Biochemist: A lone phenylalanine sits among the histidines, glutamates and small residues of this site. The target is a translation elongation factor EFTu-like domain-containing protein, perhaps just one domain of it, and the binder is a nanobody, numbered sequentially rather than by an antibody scheme.

Target: MAEEEVGHITHFFPKISVAVIEVTAGTLKVGETIRIKGHTSDLTQTVDSLQQEHQQVAELKTGASGGLKVKEHVREGDKVFRVLEGS

Starting nanobody: QVQLVESGGGLVQAGGSLRLSCAASGSLSGLLAKGWYRQAPGKQRELVATIFRLGTIVYADSVKGRFTISRDNAKNTVYLQMNSLKPEDTAVYYCRHVLARDDPLHYYWGQGTQVTVSS

This is the structural model for those sequences.
């Protein structure tokens, strides 16, 4: 699959299964398919919800830190890729 | 609690330079990101520059090559060097820090410092 790096994980809240994503390129939107990759992680999922400043948001723009609901445990330093359609 | 205080704003002619400072007080345990946003009258607050804890620096396209973000961890201070200022850079500049504490993120904002660039 063609992939475009959009950011990385910098923290994980295990009780609520929320990872902190820092967006370094592009914009991350609810509804997109992402892949989170690291030494112990390889997770592909849809972005079902994003949070910023205690509010649900539709997107996280470049430079944002926000909450991302994840299906599995992820770790600081894991890279986040947008999976490109039609590739 | 974290308090952020911006300084260094003011009036400057186009082509000039300013250096903004943001001093942080309180506990910075869990700091993930620090940076600068700005808001011009009638516009939405927009990113200027941010430094993520893992080292990545991001700039808005409109300021790349003109502005430089830096930090002094010993002073808990983040800086924004603004060169080649344009009237379009006129805005209130806000410092923002993001911390991972309990089970949500905490976002802290300064009160802002006005930057006015005259033509």
């Amino acid at each position: 699959m063609a992939e475009e790096e959009v950011g990385h994980i910098t923290h994980f809240f295990p009780k609520i299964s929320v990872a902190v994503i820092e967006v370094t390129a592009g914009t991350l939107k609810v509804g997109e398919t992402i892949r989170i990759k690291g030494h112990t992680s390889d997770l592909t999922q849809t972005v079902d919800s994003l949070q910023q400043e205690h509010q649900q948001v539709a997107e996280l723009k470049t430079g944002a830190s926000g909450g991302l609901k994840v299906k599995e445990h992820v770790r600081e330093g894991d890279k986040v890729f947008r999976v490109l359609e039609g590739s | 609690q974290v308090q952020l205080v911006e300084s260094g704003g003011g009036l400057v002619q186009a082509g000039g330079s300013l250096r903004l400072s943001c001093a942080a007080s309180g506990s910075l345990s869990g700091l993930l990101a620090k940076g600068w946003y700005r808001q011009a009258p009638g516009k939405q607050r927009e990113l200027v520059a941010t430094i993520f804890r893992l080292g990545t620096i991001v700039y808005a396209d409109s300021v790349k090559g003109r502005f430089t973000i830096s930090r002094d961890n010993a002073k808990n201070t983040v800086y924004l060097q603004m060169n080649s200022l344009k009237p379009e850079d006129t805005a209130v500049y806000y410092c923002r820090h993001v911390l991972a504490r309990d089970d949500p993120l905490h976002y802290y904002w300064g009160q802002g410092t006005q930057v006015t660039v005259s033509s």

Structural biologist: Nothing here is measured: every structure and every effect on binding is a model's prediction. Each candidate is compared with the current lead, initially the starting nanobody.

Biochemist: The first mutation is Ala33Asn in CDR1, where the alanine only grazes the target's Glu22 and Ser65. What happens?

Structural biologist: It scores below the current lead, and the model cannot place the binder reliably. There may be little room for anything beyond a methyl group.

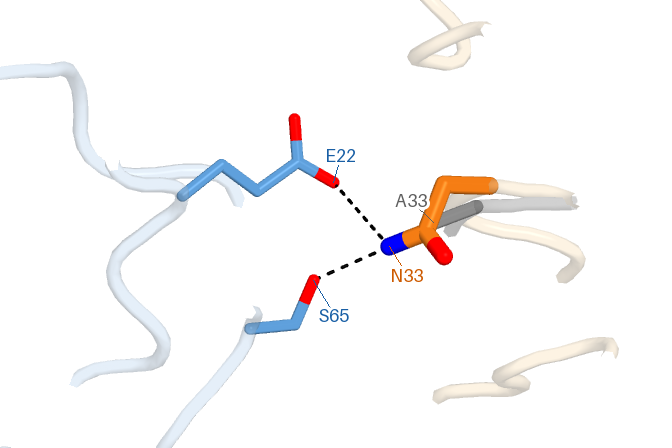
Ala33Asn near the target's Glu22 and Ser65, with the old side chain gray, the new one orange and target residues blue. Throughout, dashed lines are the polar contacts of just the one model drawn; the text goes by what most predictions agree on, which may be fewer bonds.

Biochemist: In CDR3, Tyr107 lies against the target's Gln52 and Glu53 and hydrogen-bonds to the Ser65 backbone. How does Tyr107His fare?

Structural biologist: It scores far below the lead, with no dependable binding arrangement. Histidine is aromatic but shorter, so it probably cannot cover that loop and also reach the backbone.

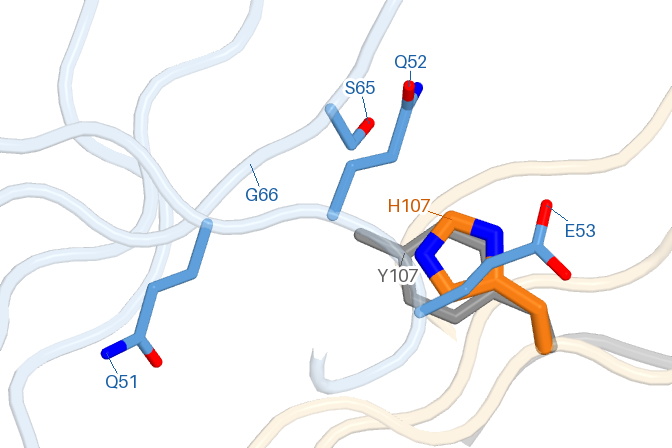
Tyr107His with the target's Gln52, Glu53 and Ser65.

Biochemist: Val98, also in CDR3, rests on the target's Ser65. What about Val98Leu?

Structural biologist: That candidate scores below the lead, and its placement is uncertain. Leucine keeps the hydrophobic character but reaches farther, which may crowd a close approach to the strand.

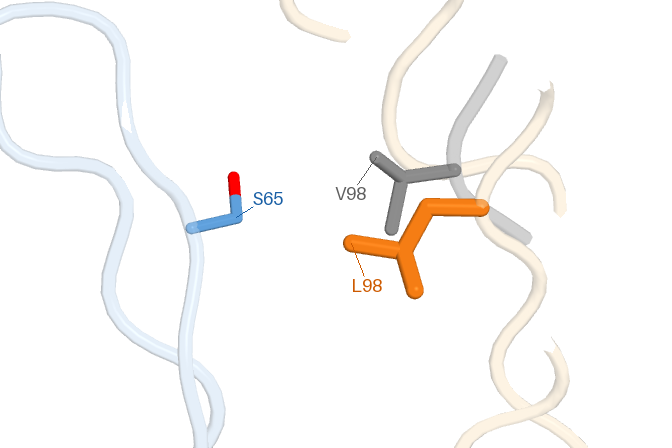
Val98Leu beside the target's Ser65.

Biochemist: Leu32 in CDR1 contacts the target's Thr10 and Val20. And Leu32Lys?

Structural biologist: Far below the lead is where it scores, and no convincing complex emerges. Leucine suits the methyl groups of those residues, whereas lysine would presumably put a charge on a spot that favors nonpolar contact.

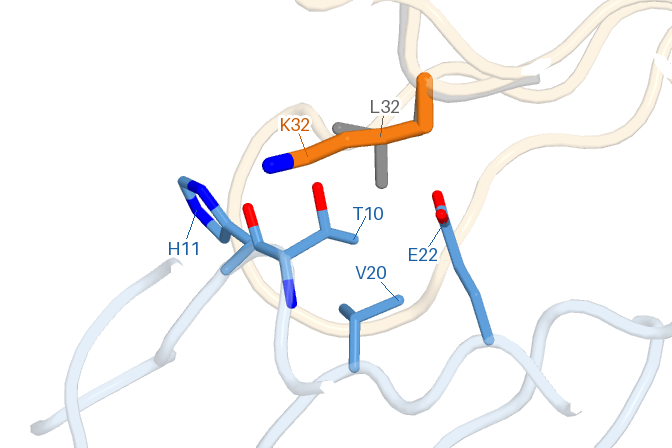
Leu32Lys, overlaid on the earlier design's pose, with the target's Thr10, His11, Val20 and Glu22.

Biochemist: Lys34Glu reverses a charge in CDR1, at a residue with no consistent target contact. Does it matter?

Structural biologist: It scores far above the lead and takes its place. The glutamate has no consistent target contact either, and the binder's Val58 loses touch with the target's Gly63, so the contacts don't explain the gain. An indirect effect on the nanobody's own loops is possible.

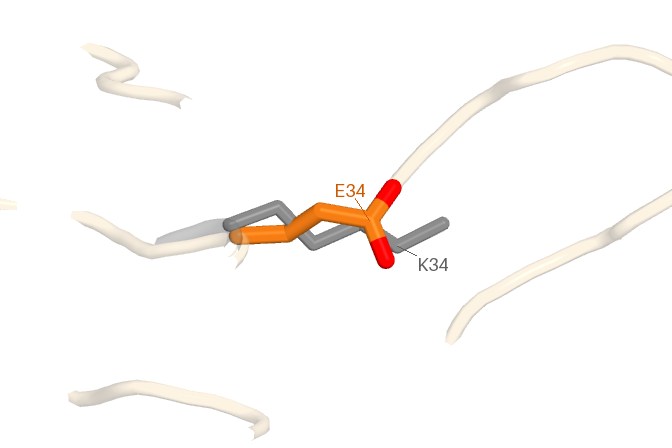
Lys34Glu, with no target residue close enough to draw.

Biochemist: With Glu34 carried forward, we come to Asp103Val in CDR3. The aspartate sits against the target's Phe13 and Ile16.

Structural biologist: This scores far below the current lead. Valine touches the same residues and looks well matched to them, so the contacts leave the drop unexplained. Perhaps aspartate supports the loop's shape, or its charge suits the target's nearby Lys15.

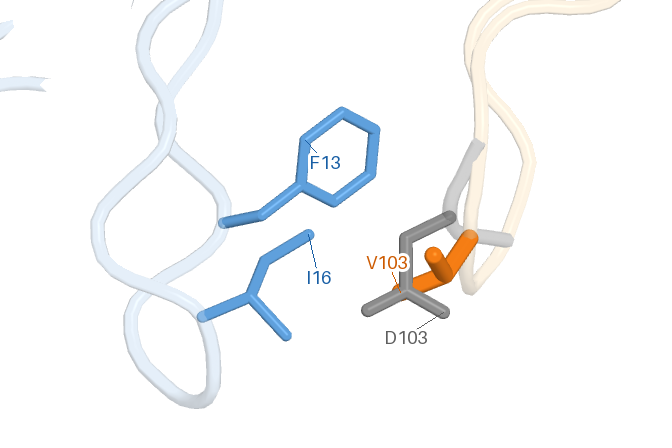
Asp103Val with the target's Phe13 and Ile16.

Biochemist: In CDR2, Arg53 forms a salt bridge with the target's Glu76. What does Arg53Tyr do?

Structural biologist: The candidate scores far below the lead. Tyrosine merely brushes the target's Glu22 and Glu76, and losing a positive charge beside that acidic surface is the likely cost.

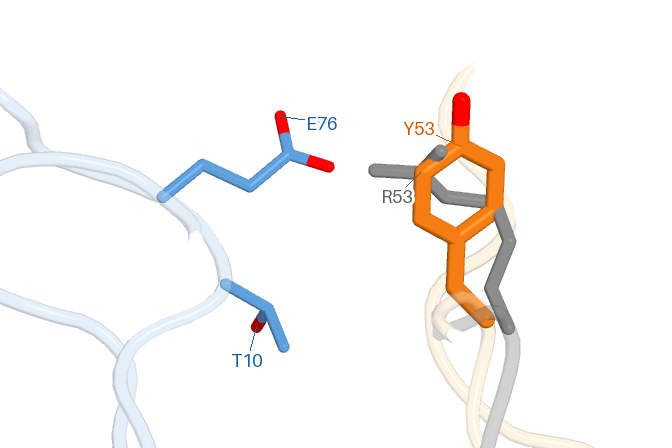
Arg53Tyr with the target's Thr10 and Glu76.

Biochemist: Its neighbor Leu54 nestles against the target's His8, Thr10 and Glu76. How about Leu54Tyr?

Structural biologist: It scores far below the lead. Tyrosine hydrogen-bonds to Glu76 but gives up leucine's packing, and the binder's Thr56 loses contact with the target's Thr24. An exposed hydrogen bond, competing with water, seems a poor exchange for a close fit.

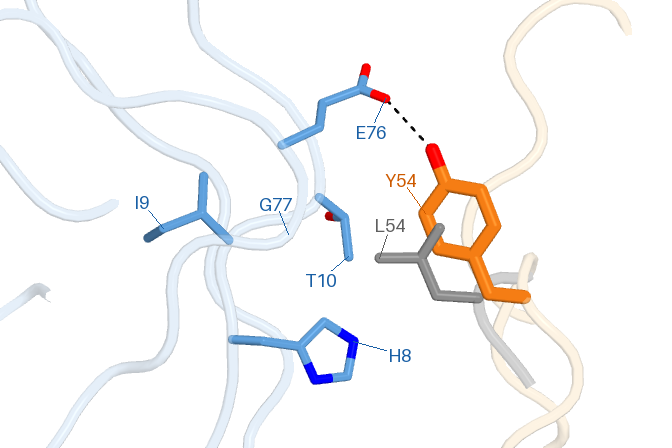
Leu54Tyr with the target's His8, Thr10 and Glu76.

Biochemist: Asp102 in CDR3 makes only glancing contact with the target's Phe13. What comes of Asp102Tyr?

Structural biologist: A candidate that scores below the lead. Tyrosine likewise only skims Phe13, so the ring apparently adds little useful contact. The contacts don't show why it does worse.

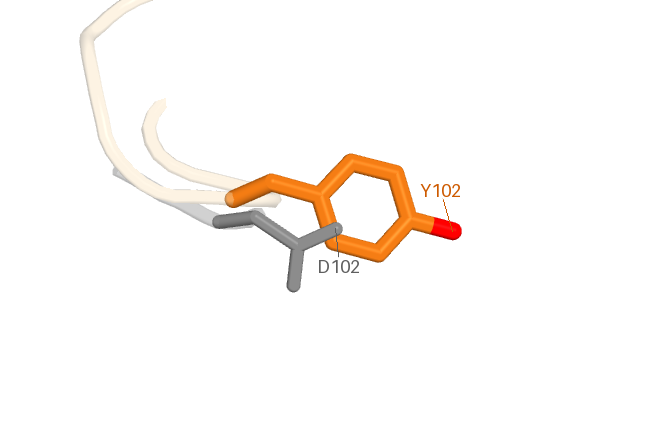
Asp102Tyr, with no target residue near enough to draw.

Biochemist: Arg96, at the base of CDR3, just brushes the target's Gly63. What about Arg96Ser?

Structural biologist: It scores far below the lead, and the model settles on no trustworthy orientation. Such a faint contact hardly accounts for that. The arginine may instead brace the binder itself, conceivably through its Glu34.

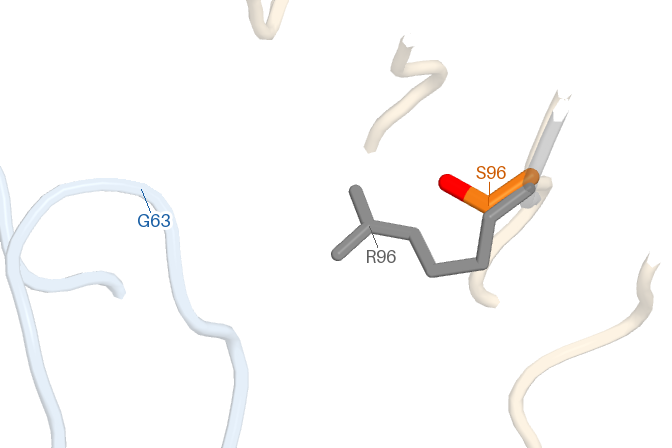
Arg96Ser, overlaid on the earlier design's pose, near the target's Gly63.

Biochemist: Tyr107Glu returns to the tyrosine that covers the target's Gln52 and Glu53 and bonds to the Ser65 backbone. The result?

Structural biologist: As with histidine, it scores far below the lead and its docking is unreliable. Both replacements suggest that tyrosine's full ring and hydroxyl are needed. Glutamate might also be repelled by Glu53.

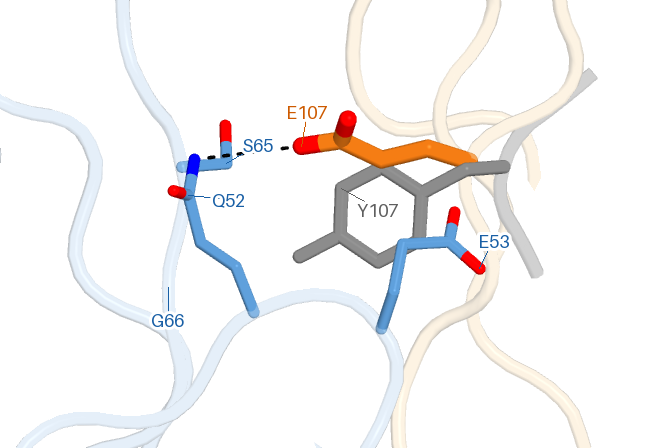
Tyr107Glu with the target's Gln52, Glu53 and Ser65.

Biochemist: Phe52 in CDR2 leans on the target's Glu22, Thr24 and Gly63. How does Phe52Asp compare?

Structural biologist: It scores above the lead and replaces it. Aspartate hydrogen-bonds to the target's His8 and touches Glu22, despite their like charges. The binder's Leu32, Thr50 and Arg53 gain contact with the target's His11, Gly63 and Thr10 respectively, while Thr56 loses Thr24. The new bond and a slight reseating around the smaller side chain plausibly outweigh the repulsion.

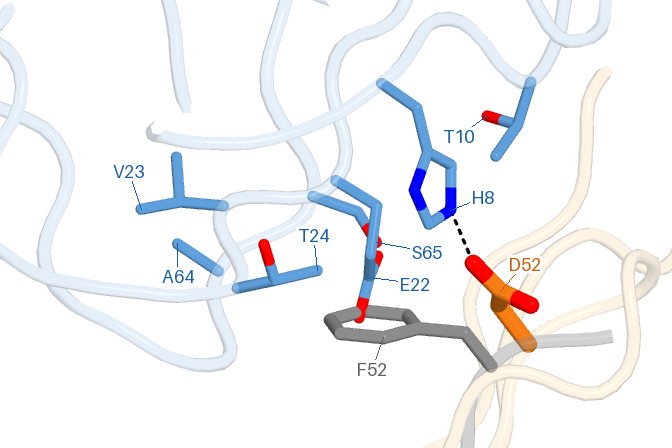
Phe52Asp with the target's His8, Glu22 and Thr24.

Biochemist: The lead now carries Lys34Glu/Phe52Asp. In it, Pro104 of CDR3 has just a light touch on the target's Phe13. What does Pro104Asp bring?

Structural biologist: This candidate scores above the current lead and is carried forward. Asp104 hydrogen-bonds to the target's His54, and the binder's Asp103 gains a salt bridge with the target's Lys15. Removing proline's ring may let the loop adjust so that both carboxylates find partners.

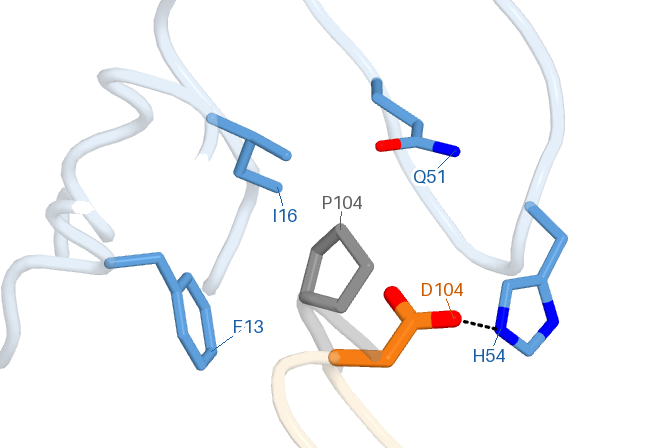
Pro104Asp with the target's Phe13, Ile16 and His54.

Biochemist: Arg53 now lies along the target's Thr10 and Glu76, still making its salt bridge. What happens with Arg53Gln?

Structural biologist: It scores below the lead. Glutamine hydrogen-bonds to Glu76 and the Thr10 backbone, but it is neutral, like the tyrosine earlier. Both results point to the charge pair as what counts here.

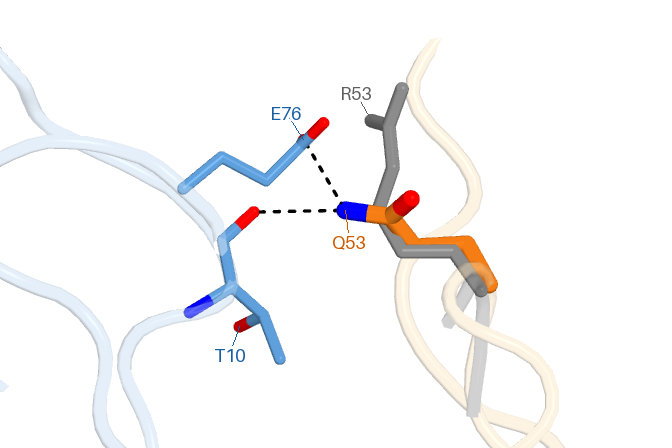
Arg53Gln with the target's Thr10 and Glu76.

Biochemist: Leu105 in CDR3 sits among the target's Phe13, Val20 and Gly66, and its backbone hydrogen-bonds to His54. And Leu105Asn?

Structural biologist: That one scores far below the lead, leaving the complex poorly defined. Asparagine has a similar shape, but its amide would probably shed water on this hydrophobic patch without finding new partners.

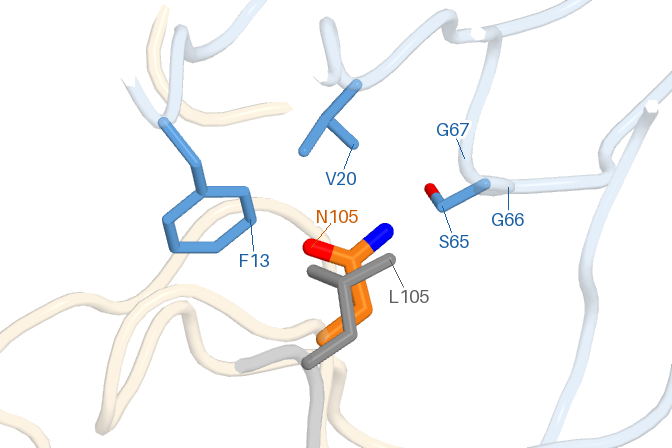
Leu105Asn, overlaid on the earlier design's pose, with the target's Phe13, Val20 and Gly66.

Biochemist: Ala33Ile revisits the CDR1 alanine that skirts the target's Glu22 and Ser65. Where does it land?

Structural biologist: It scores far below the lead, without a credible placement on the target. Polar asparagine and nonpolar isoleucine both lose ground here, so size is the likelier problem.

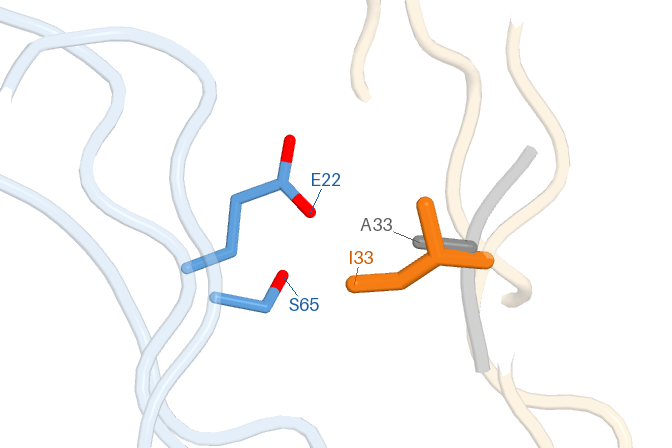
Ala33Ile near the target's Glu22 and Ser65.

Biochemist: Thr50 in CDR2 rests against the target's Gly63. What about Thr50Glu?

Structural biologist: The candidate scores far below the lead. Glutamate keeps the Gly63 contact but brings its charge close to the target's Glu22. Unlike the binder's Asp52, it gains no hydrogen bond to the target, so the repulsion probably goes uncompensated.

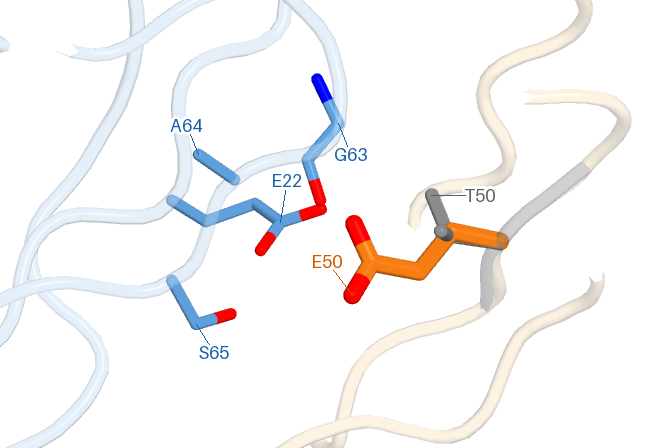
Thr50Glu with the target's Glu22 and Gly63.

Biochemist: Thr56, also in CDR2, now contacts the target's His8. How does Thr56Val do?

Structural biologist: It scores about level with the lead, which stays unchanged. Valine keeps the His8 contact with nearly the same shape, suggesting that the hydroxyl contributes little.

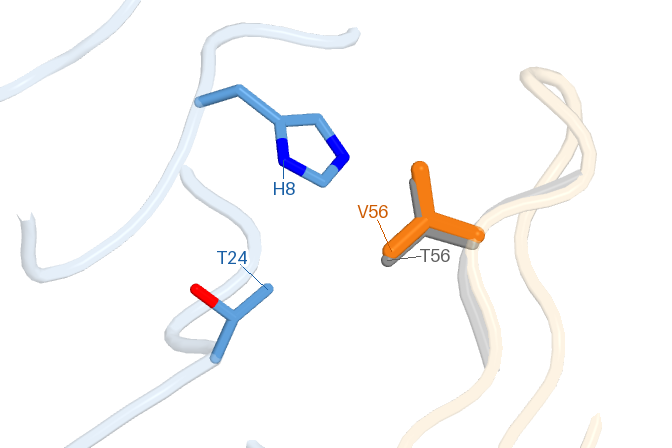
Thr56Val with the target's His8 and Thr24.

Biochemist: Which design comes out best overall?

Structural biologist: The one carrying Lys34Glu/Phe52Asp/Pro104Asp. It scores far above the starting nanobody, and its interface is predicted with confidence.

Final nanobody: QVQLVESGGGLVQAGGSLRLSCAASGSLSGLLAEGWYRQAPGKQRELVATIDRLGTIVYADSVKGRFTISRDNAKNTVYLQMNSLKPEDTAVYYCRHVLARDDDLHYYWGQGTQVTVSS

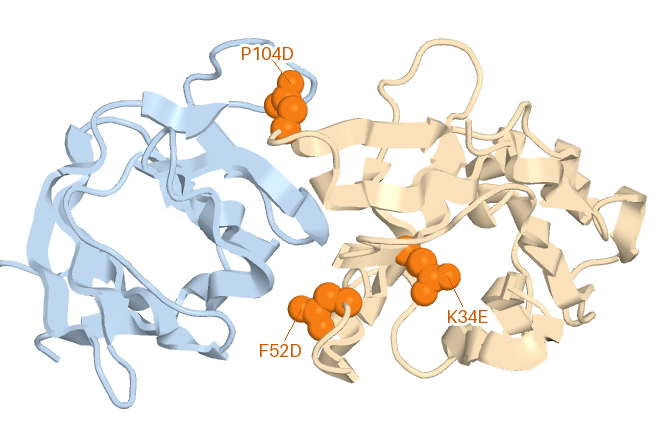
The whole final complex, with the target pale blue, the binder pale orange and the side chains that differ from the start as orange spheres.

Biochemist: So what does this target want from a binder?

Structural biologist: The predictions favor nonpolar contact on its strands, surrounded by well-placed polar partners. The binder's Leu105 and Leu32 cover the patch around the target's Phe13 and Val20, Leu54 fits against His8 and Glu76, and Tyr107 spans Gln52 and Glu53 while bonding to the Ser65 backbone. In the model, the framework helps too, with Tyr37 bonding to the target's Gly63 backbone and Trp109 to Glu53, though neither is varied.

Among charged residues, the predictions favor the binder's Arg53 for the target's Glu76, Asp52 for His8, Asp103 for Lys15 and Asp104 for His54. They also prefer Glu34, Arg96 and Asp102 in the binder, for reasons the contacts don't reveal, while position 56 accepts threonine or valine.

They argue against enlarging the binder's Ala33 or Val98, putting polar side chains at 32 or 105, and placing an acid near the target's Glu22 without a compensating partner. A new hydrogen bond is not enough in itself: here it comes with better predicted binding at 52 and 104, but worse where it costs the salt bridge at 53 or the leucine's fit at 54.